Researcher: What surface does the binder cover on this bacterial DinB family protein?

Modeller: A largely aromatic patch of helices and loops, with a strand along one edge and acidic side chains around the rim. All structures and outcomes here are computed predictions, with no assay behind them.

Researcher: The target sequence is: MFTSQDLLRYHELAHEGLGRMMEHVLTLPQEKFRQQLEGFAAPSVRAQLCHMLDVEAFWVKAIQGGGLDHDWEHAEDLQKPPELEAYRLEVAAATRRWLESESDEALNSEREVNDNGWFNSGVPAEMLLHLMTHAYHHKGQIAAMCRQLGHPAPMTDMVWIGLQIGEGEERQ

The starting minibinder is: MERREVSMAFLFYLHLYKSLAKRYEEQGESMSDEAREKLIQRMEETKEIIEMIEEAQDNGKLGLVQDYH

Predicted starting complex, target first:
Amino acid sequence: MFTSQDLLRYHELAHEGLGRMMEHVLTLPQEKFRQQLEGFAAPSVRAQLCHMLDVEAFWVKAIQGGGLDHDWEHAEDLQKPPELEAYRLEVAAATRRWLESESDEALNSEREVNDNGWFNSGVPAEMLLHLMTHAYHHKGQIAAMCRQLGHPAPMTDMVWIGLQIGEGEERQ
Amino acid sequence: MERREVSMAFLFYLHLYKSLAKRYEEQGESMSDEAREKLIQRMEETKEIIEMIEEAQDNGKLGLVQDYH
């Protein structure tokens, strides 16, 4: 069983790592941000980010009963790294509001998402865990792309964010 | 139609396809030729992804379509 507070902290840490990747993406030449690379179903850094963020946004709405009104055109209109960073912050804020709105019991109870005879069933807490591992799957592909583009990404693991702070005098 | 459990990826792309189809229906005639061709290509690619996921689910081989997750 996962509490809302545990999931909020997990989501925050996951997005701090995604945010560190975005700091690197903000330094990319715009043509490389959109450059198509072979071997990826989402074939550019831009496409990876759009997919990753749309998946989080869609499922957070869908688990609350509202997935069909997702604004698919919004992500398609975002062409520059700062616009994708703003979208990430918007998506993360919506997920935090969802987690804050749910009881611990509801987050750990099986729920269905239904569409005209098609359904997916799962536990919302476990869906959130999936959404962050999914995001990190795509973060790994972005790191590989950045290396191929000649702009290798720095370390963006969750643990390393805390270690930089902990190496300072603030952790006593 | 019998109720059927599907993957998260299936529902995600199904809803994307529905959005693209609605845009084509509402705006397709007023778009530039270039924009219309791009939308049609996106719809076809999305439909192909949905069909591959559905076939993989029917055959217990979802690992074969993980690249579209």

How do they meet?

Modeller: The binder's N-terminal loop pairs backbone to backbone with target Gly117 and Phe119. Its first helix lies across target Phe58, Trp59 and Trp72 and reaches Glu73 and Glu76.

Researcher: What does R3N do in the binder's N-terminal loop?

Modeller: Predicted binding is essentially unchanged. Arg3 makes a salt bridge to target Glu112 and a hydrogen bond to Asn114. The shorter, neutral Asn3 loses both, but keeps touching target Phe119 and adds Gly117. Those polar links seem dispensable, and the starting sequence remains the working design.

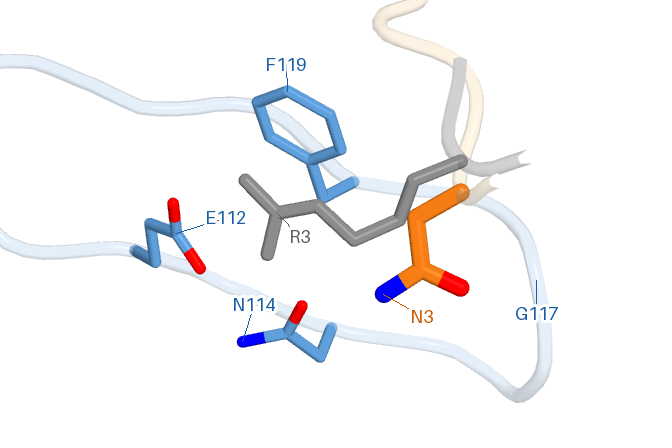
R3N beside target Glu112, Asn114, Gly117 and Phe119, with the old side chain gray, the new one orange and target residues blue. Each close-up shows one of several predicted models, with close polar atoms joined by dashes; a bond that most other predictions lack is treated as absent in the text.

Researcher: And S19F, in the first helix?

Modeller: That mutant comes out ahead in the prediction. Ser19 touches only target Trp72, whereas Phe19 also lies against Glu73 and Glu76. The ring probably covers surface that serine cannot reach, outweighing losses elsewhere, including binder Lys18's salt bridge to target Asp115. Phe19 joins the working design.

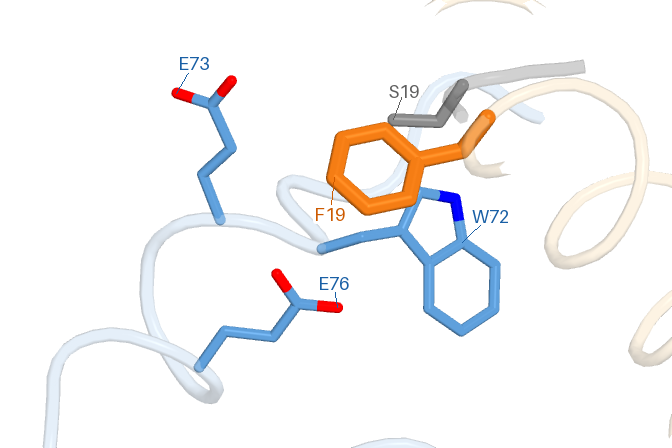
S19F with target Trp72, Glu73 and Glu76.

Researcher: What about R23H, a turn further along?

Modeller: Predicted binding is sharply reduced. Arg23 forms salt bridges with target Glu73 and Glu76, while the mutant has no reliable placement on the target. Histidine is shorter and mostly neutral, so it plausibly cannot serve this acidic patch. Arg23 stays.

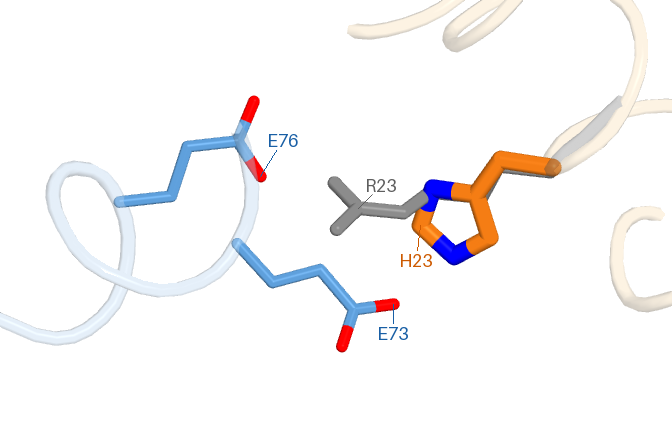
R23H, laid onto the earlier design's pose, with target Glu73 and Glu76.

Researcher: How does E5L fare in the N-terminal loop?

Modeller: It is expected to hurt. Glu5 rests against target Phe119, and Leu5 keeps that contact and adds Asn120. Binder Lys18 even regains its salt bridge, so the contacts don't explain the decline. The working design keeps Glu5.

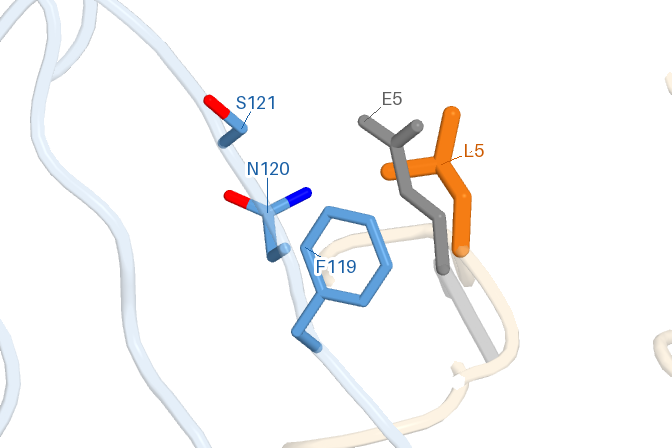
E5L near target Phe119, Asn120 and Ser121.

Researcher: What happens with H69E, at the binder's C-terminus?

Modeller: The predicted effect is neutral. His69 has a backbone hydrogen bond with target Gln141, whereas Glu69 only grazes Ala41 and Ala42. That bond apparently matters little, and His69 stays.

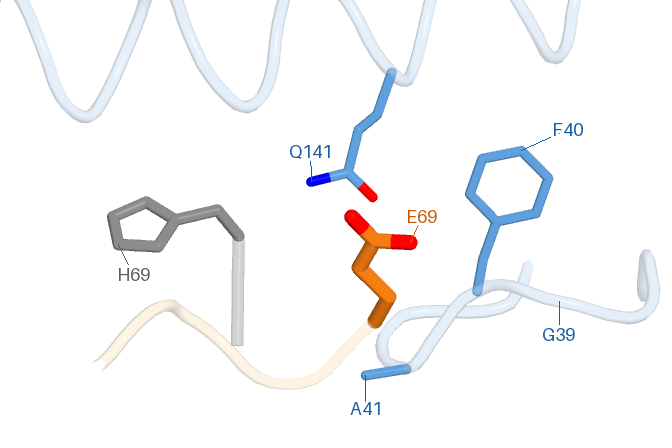
H69E, with the old binder laid onto the new pose, near target Gly39, Phe40, Ala41 and Gln141.

Researcher: And D67I, in the third helix?

Modeller: It comes out about level in the prediction. Neither Asp67 nor Ile67 has a lasting contact with the target, which may be why trading charge for a hydrophobic group does so little. Binder Tyr68 picks up target His51 and His134 without evident benefit. Asp67 is retained.

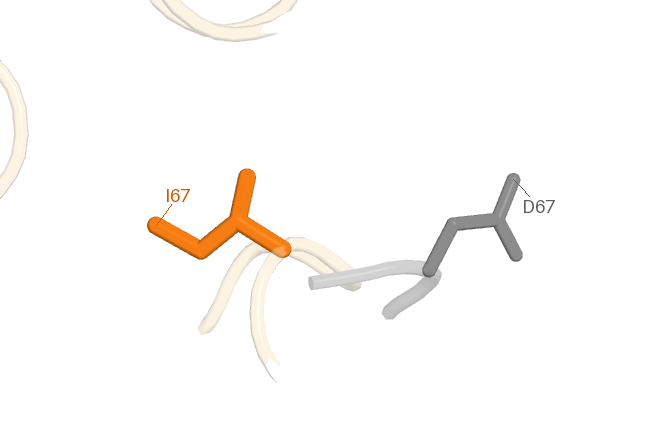
D67I, with the old binder laid onto the new pose and no target residue close enough to draw.

Researcher: What does L11Q do in the first helix?

Modeller: Predicted binding is reduced. Leu11 only brushes its neighbours here, among them target Phe58, Val113 and Trp118. Gln11 sits against target Trp59, Phe119 and Asn120 and hydrogen-bonds to the Val113 backbone. Burying a polar amide among these rings may cost more than the bond repays. Leu11 stays.

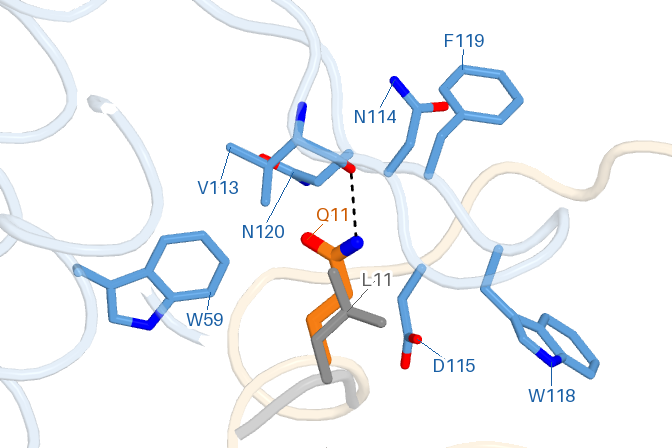
L11Q among target residues including Trp59, Val113, Trp118, Phe119 and Asn120.

Researcher: What about H15F, one turn on?

Modeller: This substitution is expected to help. His15 contacts target Phe58, Leu68 and Asp115, hydrogen-bonding to Asp115 and the Leu68 backbone. Phe15 gives up the bonds, keeps the packing and adds target Gly67. Binder Leu11 also settles against target Val113, Trp118 and Phe119. The site seems to value a nonpolar ring above hydrogen bonds, and Phe15 is carried forward.

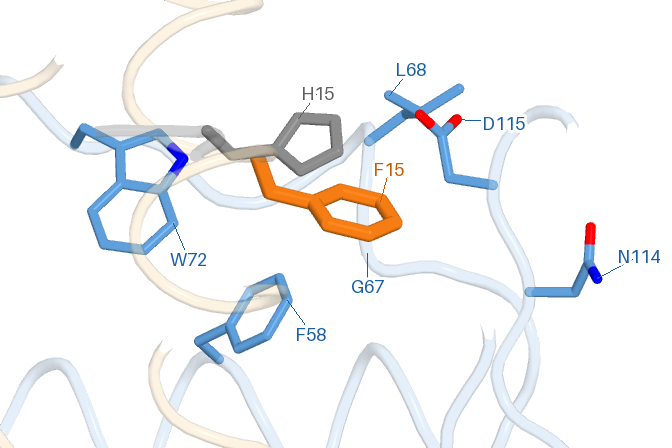
H15F with target residues including Phe58, Gly67, Leu68 and Asp115.

Researcher: How does F12W do, in the same helix?

Modeller: It falls behind in the prediction. Phe12 nestles among target His51, Asp54, Val55, Phe58 and Trp72. Trp12 exchanges His51 for Trp59, while binder Arg42 and His69 lose contact with target Glu76 and His130, respectively. The bulkier ring may shift the binder in a pocket that phenylalanine already fills. Phe12 remains.

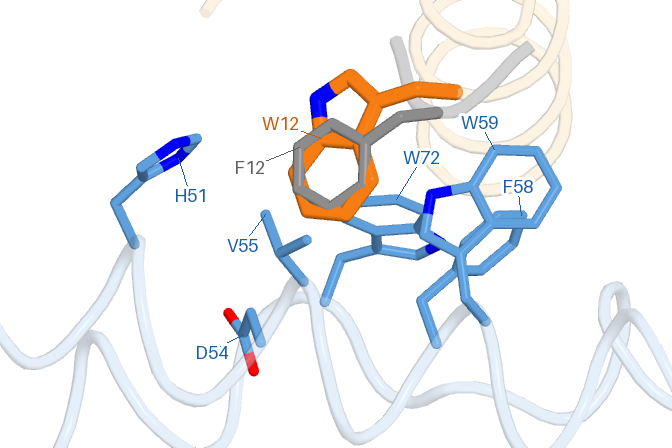
F12W with target His51, Asp54, Val55, Phe58, Trp59 and Trp72.

Researcher: What if R4K, E5Q, L16M and R23K come together?

Modeller: Predicted binding is improved. In the loop, Lys4 keeps the backbone bonds to target Gly117 and Phe119 but loses Arg4's contact with Trp118, and Gln5 lies on Phe119 as Glu5 does. In the helix, Met16 takes over from Leu16 against target Trp72. Lys23 preserves the salt bridge to target Glu73 and also packs against it. Binder Leu14 now reaches target Asp115, and binder Phe19 reaches Asp71. No single substitution can be credited, and all four enter the working design.

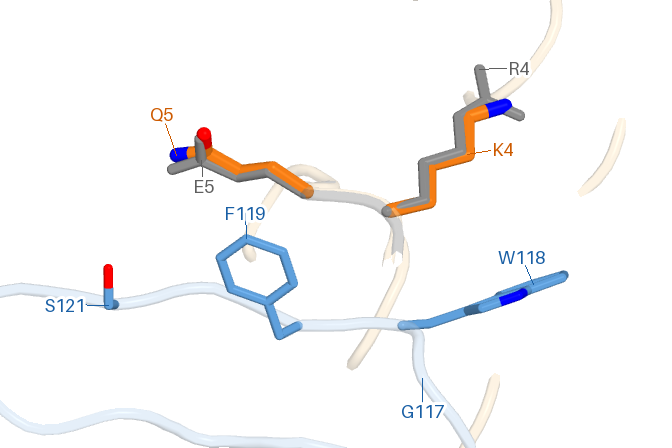
R4K and E5Q beside target Gly117, Trp118, Phe119 and Ser121.

Researcher: What does F15S do?

Modeller: The predicted effect is negative. Ser15 still touches target Phe58 and forms hydrogen bonds with Trp72 and the Leu68 backbone, but loses the ring's contacts with Gly67 and Asp115. Binder Leu11 also lets go of target Val113, Phe119 and Asn120. Serine probably leaves the site underfilled, so Phe15 stays.

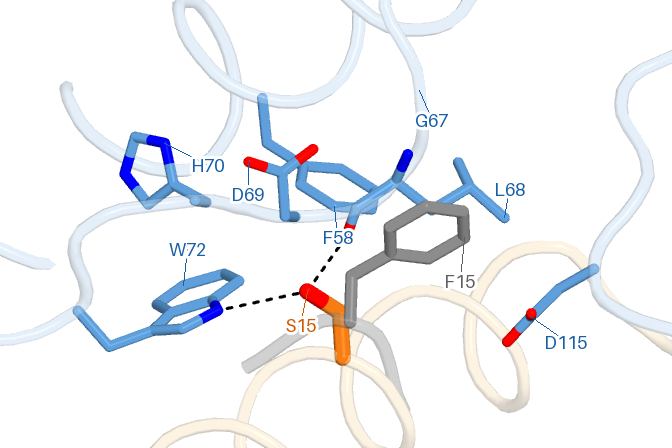
F15S with target residues including Phe58, Gly67, Leu68, Trp72 and Asp115.

Researcher: And F15N?

Modeller: Asparagine also comes out behind phenylalanine in the prediction. It contacts target Phe58, Leu68 and Trp72, hydrogen-bonding to Trp72 and the Leu68 backbone. Target Asp115 loses its packing with binder positions 14, 15 and 18. As with histidine and serine, polar bonds seem a poor trade for nonpolar bulk. Phe15 is kept.

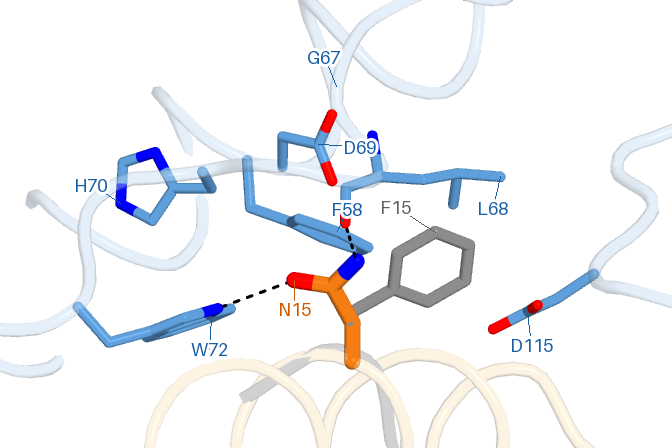
F15N with target residues including Phe58, Gly67, Leu68, Trp72 and Asp115.

Researcher: How about combining F12Q, F15K, F19H and R42L?

Modeller: That is expected to hurt badly, and the mutant finds no dependable binding position. It replaces the phenylalanines that cover target Phe58, Leu68 and Trp72 with more polar side chains. It also removes Arg42, in the binder's second helix, which forms a salt bridge with target Glu76 and a hydrogen bond to the Trp72 backbone. Lost hydrophobic packing is a likely cause, though the blame cannot be divided. None of these is adopted.

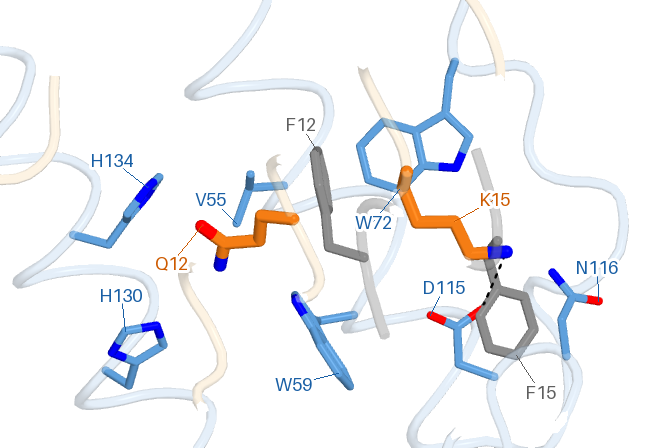
F12Q and F15K with target residues including Val55, Trp59, Trp72 and Asp115.

Researcher: What does H69V do at the C-terminus?

Modeller: Predicted binding barely moves. In the current model His69 hydrogen-bonds through its backbone to target His51 and His138, and Val69 does the same. As with glutamate, the side chain seems to matter little. His69 stays.

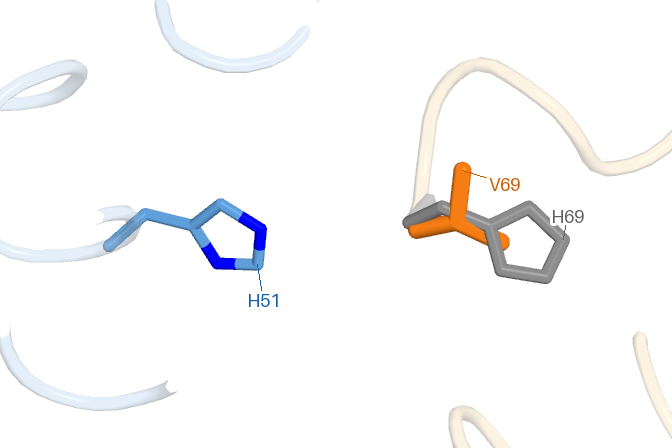
H69V beside target His51.

Researcher: And K23P, in the first helix?

Modeller: The predicted effect is strongly negative, with no trustworthy arrangement of the complex. Lys23 lies against target Glu73 and pairs with its charge. Proline, like histidine, lacks that long, positive side chain, and it may also distort the helix. Lys23 stays.

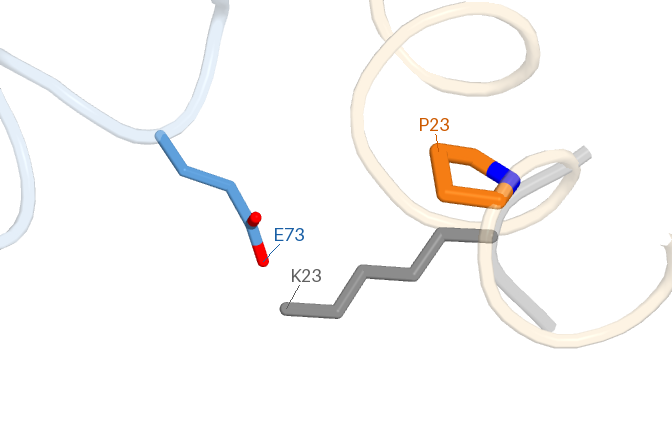
K23P, laid onto the earlier design's pose, with target Glu73.

Researcher: Which design is best overall?

Modeller: The one carrying R4K, E5Q, H15F, L16M, S19F and R23K. It is far ahead of the start in predicted binding, and its interface is modelled with confidence.

Its sequence is: MERKQVSMAFLFYLFMYKFLAKKYEEQGESMSDEAREKLIQRMEETKEIIEMIEEAQDNGKLGLVQDYH

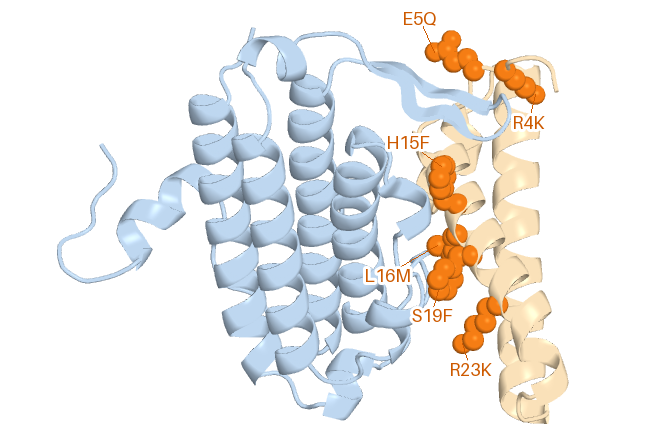
The final complex, with the target pale blue, the binder pale orange and side chains that differ from the start as orange spheres.

Researcher: So what does this target want from a binder?

Modeller: The predictions favor a helix with a hydrophobic face: leucine at binder position 11 and phenylalanine at 12, 15 and 19, covering target Phe58, Trp59, Leu68 and Trp72. They also favor lysine or arginine at binder position 23, facing target Glu73. The best design retains the loop's backbone pairing with target Gly117 and Phe119, and binder Arg42's salt bridge to Glu76, though neither is tested alone. Binder positions 3, 67 and 69 tolerate the changes tried.

The predictions argue against leucine at binder position 5, tryptophan at 12, and histidine or proline at 23. They also disfavor polar side chains at 11 and 15, even ones that make new hydrogen bonds.